# Nanobody substitutions against an Ada metal-binding domain protein

The target was the Ada DNA repair metal-binding domain-containing protein from Bacillota.

Target sequence: MEREEKIKAVKNKDKRYDGQFFVAVKSTKIVCCPSCSSRTPLEKNIVFFDTLEEALINGYRPCKRCKPEMI

Starting nanobody, numbered sequentially along its chain: QVQLQESGGGLVQPGGSLRLSCAASGFPSNYYTIGWFRQAPGKEREFVAASFVSYGITNYADSVKGRFTISTDNAKNTVYLQMNSLNSGDTAVYYCAAAYGSPRRMRLENFYKYWGQGTQVTVSS

Predicted complex (target, then binder):
């Protein structure tokens, strides 16, 4: 998926993409599911990862609201 | 890189106990699952027990429930399998395995990405 498609999925909180990619927020160092109920972060602050492992290696922690480690 | 090392296997009499250890290294966080699997000669590898480390969520195969207990020491990055009331059906090579996240899949062999080399447990008189 291209970045613009992933951003659209995040804005729409599209549950179909949960587990397919992960939404890391640079400013908070939190990694979320695309469907996370939290406020949509600014696009410039978003880094996408294909796996939770990649996000964890890069220093992000799982979001307590959407719990991407549970998917 | 993630590495797993099993230890604590050996020869034990029926009714005896052993504690297996799985030392884990290279994990960037504690959001991983450790599973124990075993394989007897001529049989397929089967699920024994698992723990999702950060939340202490556990799962046990019916054949070991009440006899085996999985526990963790996060300070040492080690998962233990306490095996009590051992019988001949418990004789096998025991493997620890690991994957990030997804405690709902902890019984599935193909969920685990990282595997140890195995430790032999033999229950005989």
């Amino acid at each position: 998926m291209e970045r613009e498609e992933k951003i659209k999925a995040v804005k729409n909180k599209d549950k179909r993409y949960d587990g397919q990619f992960f939404v890391a927020v640079k400013s908070t160092k939190i990694v979320c599911c695309p469907s996370c109920s939290s406020r949509t972060p600014l696009e410039k602050n978003i880094v996408f990862f294909d796996t939770l492992e990649e996000a964890l290696i890069n220093g992000y922690r799982p979001c307590k609201r959407c719990k991407p480690e549970m998917i | 890189q993630v590495q797993l090392q099993e230890s604590g296997g050996g020869l034990v009499q029926p009714g005896g106990s052993l504690r297996l250890s799985c030392a884990a290294s290279g994990f960037p966080s504690n959001y991983y699952t450790i599973g124990w699997f075993r394989q007897a000669p001529g049989k397929e590898r089967e699920f024994v027990a698992a723990s999702f480390v950060s939340y202490g969520i556990t799962n046990y195969a019916d054949s070991v429930k009440g006899r085996f207990t999985i526990s963790t020491d996060n300070a040492k990055n080690t998962v233990y399998l306490q095996m009590n009331s051992l019988n001949s059906g418990d004789t096998a090579v025991y493997y620890c395995a690991a994957a990030y996240g997804s405690p709902r899949r902890m019984r599935l062999e193909n969920f685990y990405k990282y595997w140890g080399q195995g430790t032999q447990v033999t229950v005989s008189s």

Every structure and binding outcome here was predicted by computation, and none was measured.

## Mutant 1: tyrosine 31 to methionine, serine 102 to asparagine

This mutant's affinity was estimated to be lower than that of the starting design, the first incumbent. In the binder, CDR1's Tyr31 had packed against target Pro62 and Glu69, while CDR3's Ser102 had hydrogen-bonded to the backbones of target Glu69 and Ile71. The mutant could not be placed reliably, and either substitution might have been responsible.

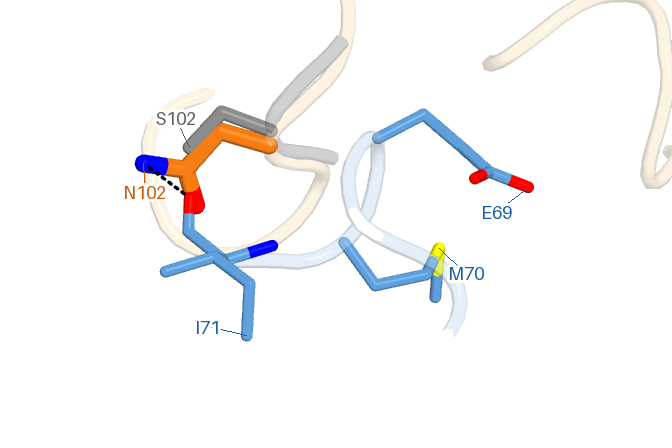
Serine 102 (gray) to asparagine (orange), with target Glu69, Met70 and Ile71 in blue. The close-ups each come from a single predicted structure, whose polar contacts are dashed; the description keeps to bonds found in a majority of the models.

## Mutant 2: proline 103 to valine, arginine 104 to tyrosine

Val103 with Tyr104: a worse predicted binder. In CDR3, Pro103 had rested on target Met70, which Arg104 only grazed. No dependable binding geometry emerged, so the contacts left the decline unexplained.

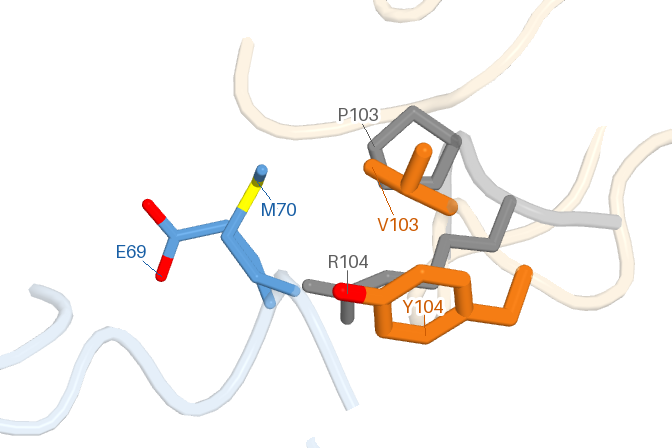
Proline 103 to valine and arginine 104 to tyrosine, with target Glu69 and Met70.

## Mutant 3: tyrosine 100 to methionine, glycine 101 to asparagine

As a result of these CDR3 substitutions, predicted affinity decreased. Tyr100 had lain against target Glu53 and Leu56, and Gly101 had brushed target Glu69. The mutant's placement was uncertain, perhaps because the loop needed the aromatic ring or glycine's flexibility.

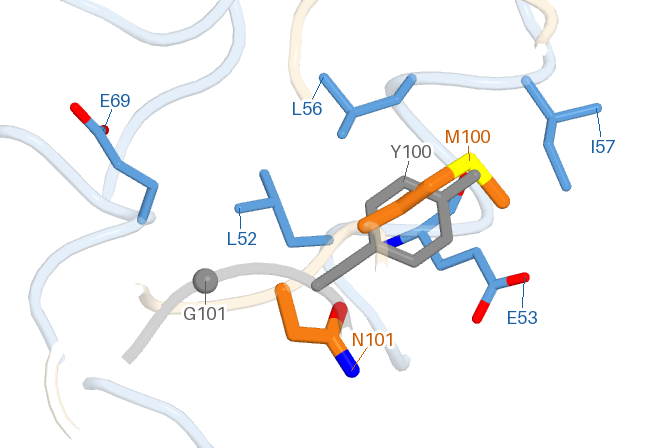
Tyrosine 100 to methionine and glycine 101 to asparagine, with target Leu52, Glu53, Leu56, Ile57 and Glu69.

## Mutant 4: isoleucine 57 to phenylalanine, tyrosine 114 to glycine

With Phe57 and Gly114 in place, the binder was predicted to underperform the incumbent. Binder Ile57 in CDR2 had scarcely reached target Met70, whereas Tyr114 in CDR3 had packed against and hydrogen-bonded to target Glu53. Removing that side chain may explain why no convincing complex formed.

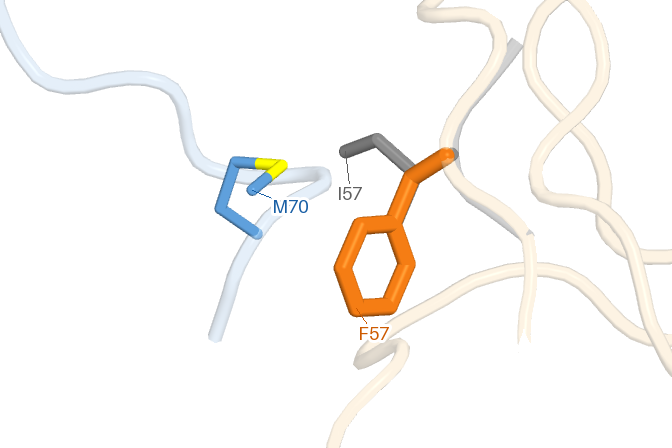
Binder isoleucine 57 to phenylalanine, overlaid on the incumbent's pose, with target Met70.

## Mutant 5: proline 28 to phenylalanine, tyrosine 55 to methionine

The Phe28/Met55 mutant's estimated affinity fell below the incumbent's. Pro28 in CDR1 had sat against target Leu56 and Ile57. Tyr55 in CDR2 had hydrogen-bonded to target Glu69 and leaned on target Met70. Without a trustworthy model of the new complex, the cause stayed open.

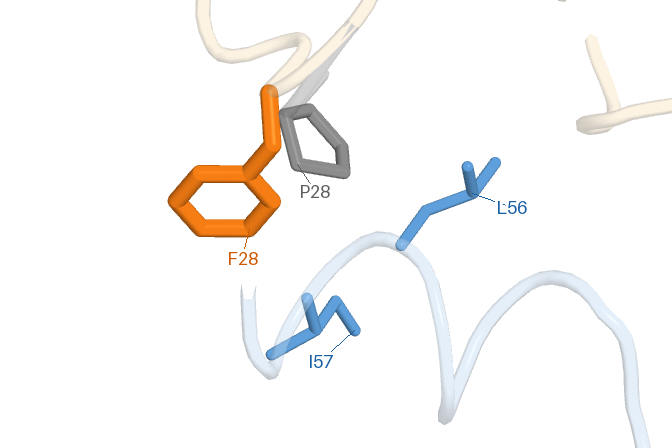
Proline 28 to phenylalanine, with target Leu56 and Ile57.

## Mutant 6: glycine 101 to arginine, tyrosine 114 to arginine

Two new CDR3 arginines: weaker predicted binding. Gly101 had lain near target Glu69, and Tyr114 had engaged target Glu53. The mutant found no clear orientation, suggesting that positive charge near these glutamates could not make up for the altered shape.

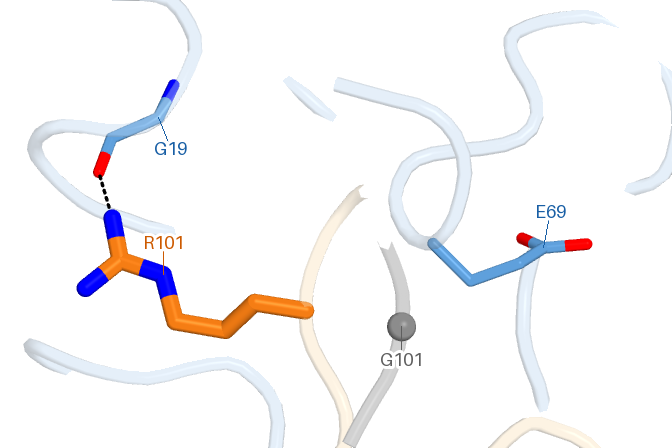
Glycine 101 to arginine, with target Gly19 and Glu69.

## Mutant 7: serine 29 to arginine, arginine 104 to glutamate

After these substitutions, computed affinity held, and the incumbent stayed. Arg29 in CDR1 packed against target Leu56, which serine had only skimmed, while Glu104 lost arginine's faint contact with target Met70. The effects may have been small or offsetting.

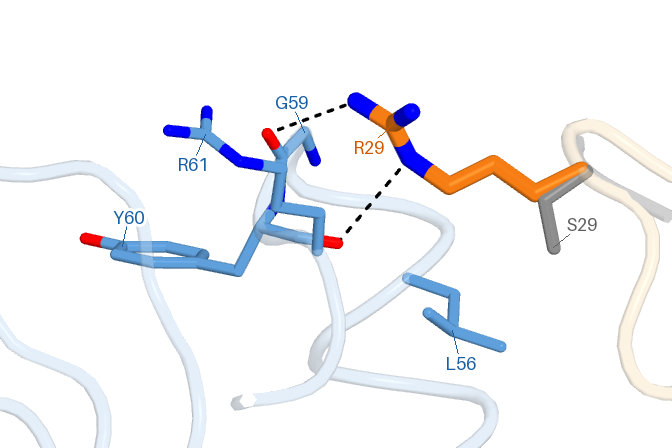
Serine 29 to arginine, with target Leu56, Gly59, Tyr60 and Arg61.

## Mutant 8: serine 102 to glycine, proline 103 to valine

With Gly102 and Val103 in place, the binder was predicted to outbind the incumbent, and replaced it. Gly102 kept the backbone hydrogen bond to target Glu69 but lost serine's bond to target Ile71. Val103 still packed against target Met70 and added a backbone bond to target Glu69, while Arg104 gained packing and a backbone bond with target Met70. Elsewhere, Tyr31 shifted from target Glu69 to Leu56, Pro28 left target Leu56, and Phe52 left target Met70.

Unlike proline, valine has a backbone NH to donate. Since Val103 had also appeared in mutant 2, its benefit probably depended on its neighbours, perhaps on glycine's flexibility.

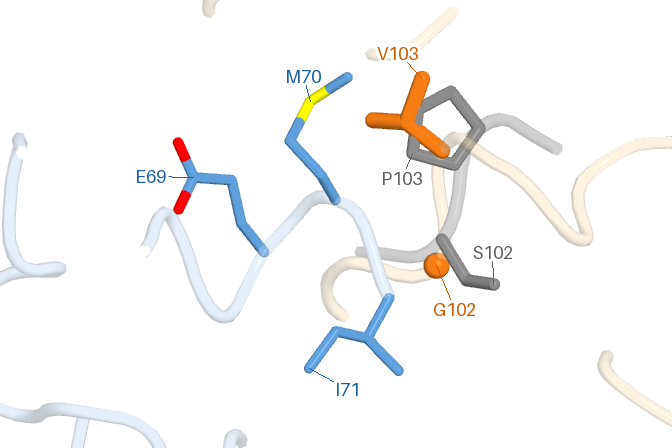
Serine 102 to glycine and proline 103 to valine, with target Glu69, Met70 and Ile71.

## Mutant 9: tyrosine 31 to valine, arginine 104 to tyrosine

This mutant's affinity was estimated to be below the new incumbent's. Val31 retained tyrosine's contacts with target Leu56 and Pro62 and added target Glu69. Tyr104 engaged target Met70 as arginine had. These contacts did not explain the drop.

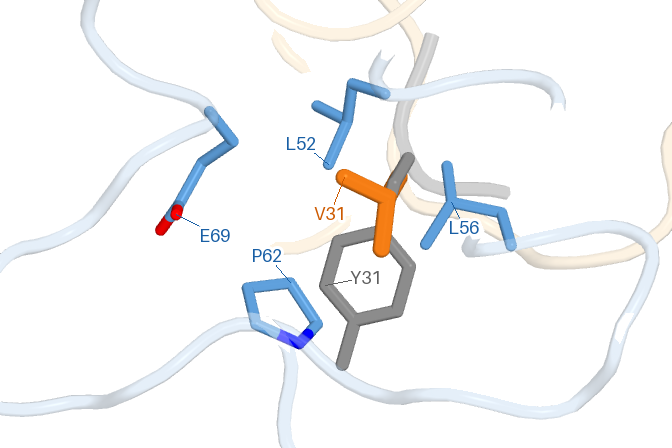
Tyrosine 31 to valine, with target Leu52, Leu56, Pro62 and Glu69.

## Mutant 10: proline 28 to isoleucine, arginine 104 to tyrosine

Ile28 with Tyr104: a better predicted binder, and the next incumbent. Ile28 covered target Leu56 and Ile57, where proline had reached only the latter. Tyr104 preserved the backbone bond and packing with target Met70, which Tyr55 also gained as a contact. Isoleucine plausibly suited the hydrophobic helix surface, although neither substitution was tested alone.

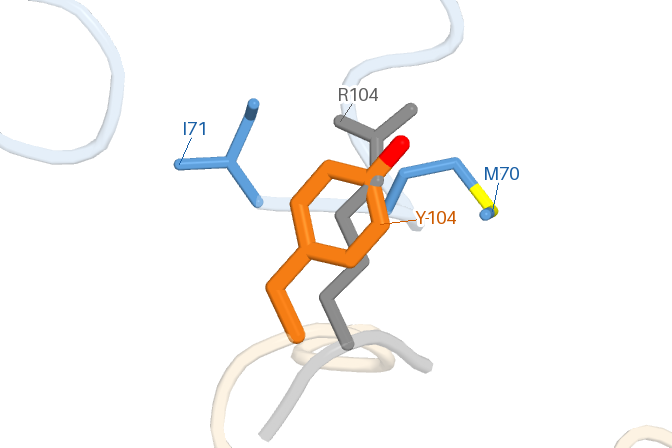
Arginine 104 to tyrosine, with target Met70 and Ile71.

## Mutant 11: tyrosine 31 to lysine, lysine 113 to asparagine

As a result of this pair, predicted affinity decreased sharply. Tyr31 had contacted target Leu56, Pro62 and Glu69, and CDR3's Lys113 had formed a salt bridge with target Glu53. No reliable complex emerged, possibly because the bridge was gone or a charge now faced a largely nonpolar patch.

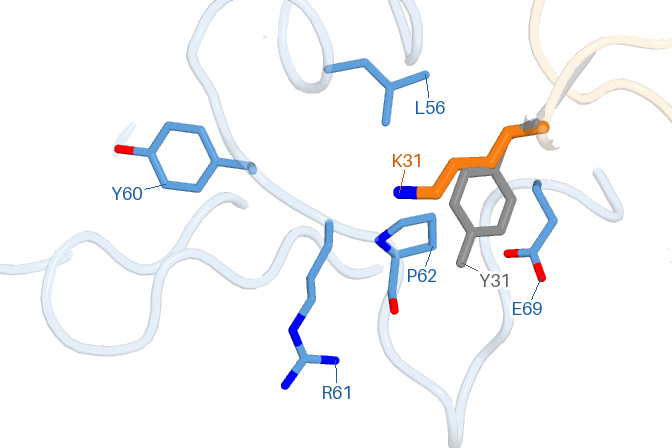
Tyrosine 31 to lysine, overlaid on the incumbent's pose, with target Leu56, Tyr60, Arg61, Pro62 and Glu69.

## Mutant 12: phenylalanine 52 to arginine, tyrosine 114 to histidine

Carrying Arg52 and His114, the binder was expected to fall far short of the incumbent. Phe52 in CDR2 had rested against target Glu69, and Tyr114 had hydrogen-bonded to target Glu53. The shorter histidine might not have reached its partner, but the mutant's position was too uncertain to tell.

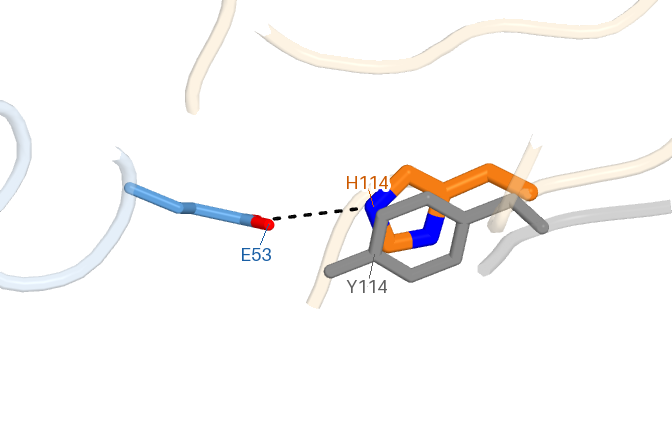
Tyrosine 114 to histidine, with target Glu53.

## Mutant 13: glycine 101 to glutamate, tyrosine 104 to threonine

The Glu101/Thr104 mutant's affinity was estimated to be far lower than the incumbent's. Gly101 had lightly touched target Leu52 and Glu69, and Tyr104 had held target Met70. The new arrangement was unresolved, but crowding or charge repulsion at position 101, or reduced packing at 104, could have contributed.

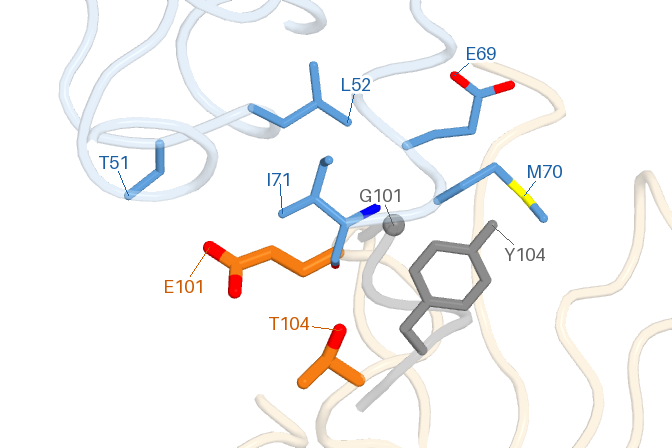
Tyrosine 104 to threonine and glycine 101 to glutamate, with target Thr51, Leu52, Glu69, Met70 and Ile71.

## Mutant 14: isoleucine 28 to threonine, tyrosine 104 to arginine

Following these substitutions, modelled affinity held, and neither was kept. Thr28 lost target Leu56 and only grazed target Ile57. Arg104 maintained the contacts with target Met70, but Tyr55's packing and Val103's backbone bond there disappeared. New packing of Ser29 on target Leu56 and Arg105 on target Ile71 may have compensated.

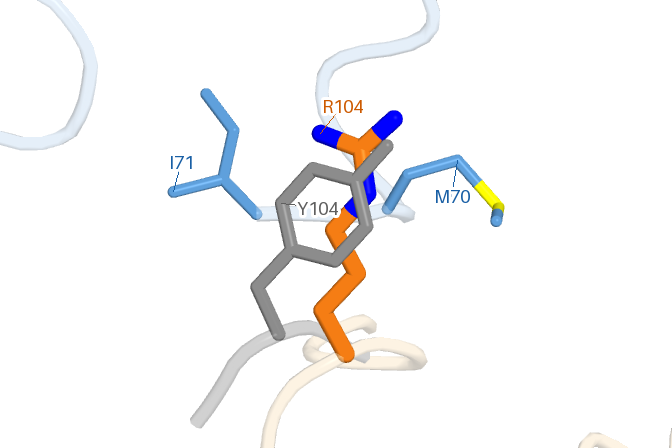
Tyrosine 104 to arginine, with target Met70 and Ile71.

## Mutant 15: glycine 102 to leucine, arginine 105 to lysine

With Leu102 and Lys105 in place, the binder was predicted to trail the incumbent badly. Gly102 and Arg105 had hydrogen-bonded to the backbones of target Glu69 and Ile71, respectively. No credible docking remained, perhaps because leucine crowded the paired backbones or lysine could not reproduce arginine's bond.

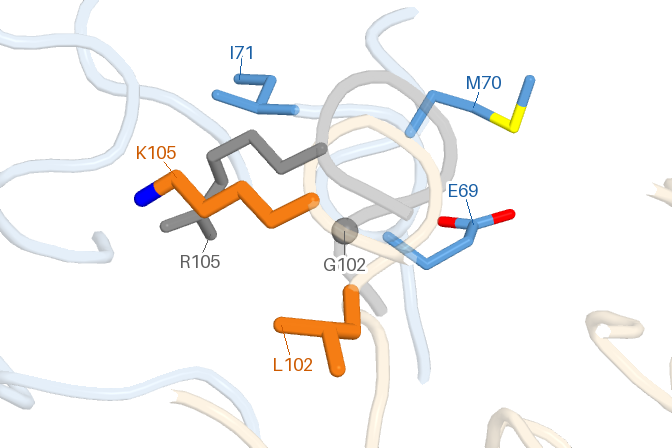
Glycine 102 to leucine and arginine 105 to lysine, with target Glu69, Met70 and Ile71.

## Mutant 16: serine 29 to aspartate, tyrosine 114 to phenylalanine

This mutant's estimated affinity was far below the incumbent's. Asp29, like serine, hardly met target Leu56. Phe114, lacking tyrosine's hydroxyl, lost the hydrogen bond and most of the packing with target Glu53. That implicated the hydroxyl, though aspartate's charge could also have mattered.

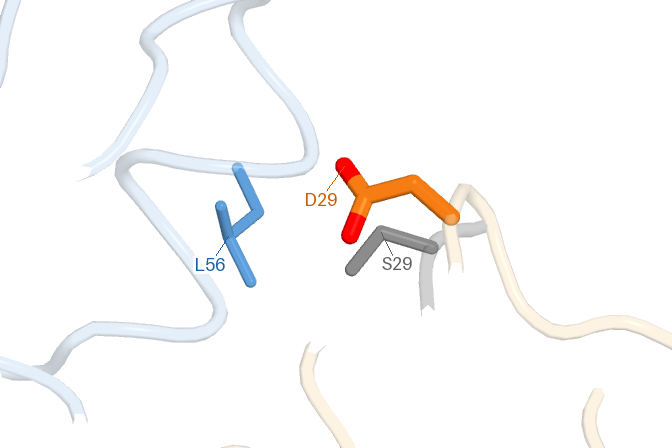
Serine 29 to aspartate, with target Leu56.

## Mutant 17: isoleucine 28 to tyrosine, tyrosine 55 to asparagine

Tyr28 with Asn55: essentially no change in predicted binding, so the incumbent stood. Tyr28 kept target Ile57 but lost target Leu56, and Asn55 gave up tyrosine's contacts with target Glu69 and Met70. Why these losses cost so little was unclear.

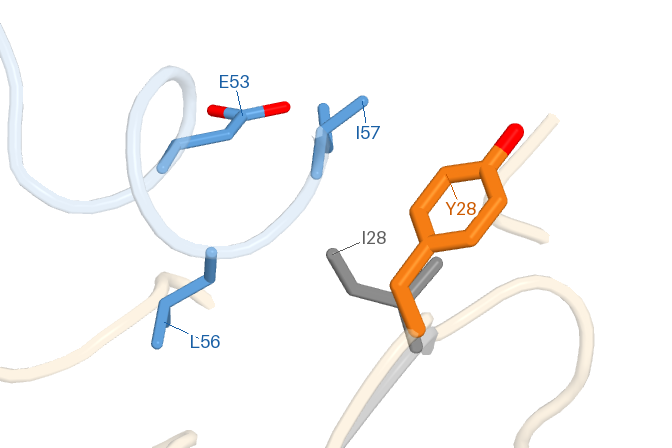
Isoleucine 28 to tyrosine, with target Glu53, Leu56 and Ile57.

## Mutant 18: valine 53 to glutamate, alanine 99 to serine

As a result of these substitutions, predicted affinity increased, and both were kept. Neither binder position, 53 in CDR2 or 99 in CDR3, contacted the target consistently before or after. Contacts therefore offered no explanation, though an indirect effect on loop shape was possible.

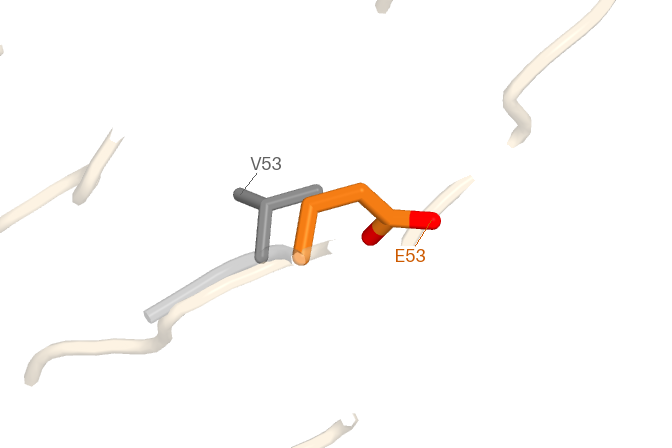
Binder valine 53 to glutamate, with no target residue near enough to draw.

## The resulting design

Mutant 18 was the best overall, predicted to bind far better than the start, with moderate confidence in its interface. It carried proline 28 to isoleucine, valine 53 to glutamate, alanine 99 to serine, serine 102 to glycine, proline 103 to valine and arginine 104 to tyrosine.

Final sequence: QVQLQESGGGLVQPGGSLRLSCAASGFISNYYTIGWFRQAPGKEREFVAASFESYGITNYADSVKGRFTISTDNAKNTVYLQMNSLNSGDTAVYYCAASYGGVYRMRLENFYKYWGQGTQVTVSS

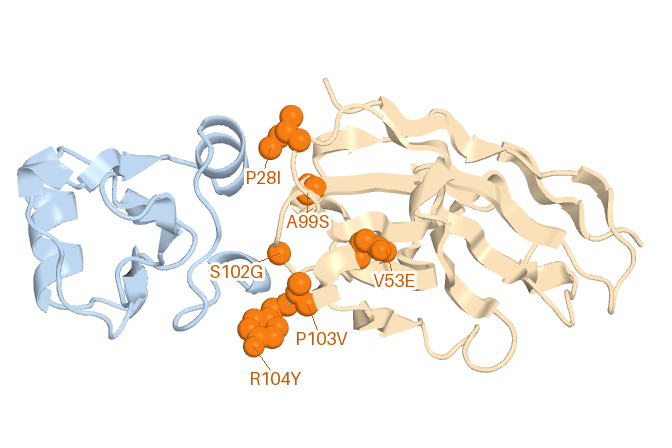
The final complex, with the target pale blue, the binder pale orange and substituted side chains as orange spheres.

## What this target wanted from a binder

The predictions favored a CDR3 that paired its backbone with target Glu69 and Met70. That meant glycine at 102, valine at 103 and a large side chain, tyrosine or arginine, at 104, followed by Arg105 bonding to target Ile71. Around target Glu53, they favored Lys113's positive charge, Tyr114's hydroxyl-bearing ring and Tyr100's packing. Hydrophobic Ile28 covered target Leu56 and Ile57, while aromatic Tyr31 and Phe52 extended the packing toward target Pro62 and Glu69. Binder positions 28, 29 and 55 tolerated some variety.

The predictions disfavored replacing Tyr31, Gly101 or Tyr114, or putting asparagine or leucine at 102. Mutants lacking Phe52, Tyr100, Arg105 or Lys113 also fared worse, in one test each. Because substitutions always came in pairs, these preferences for individual positions remained inferences.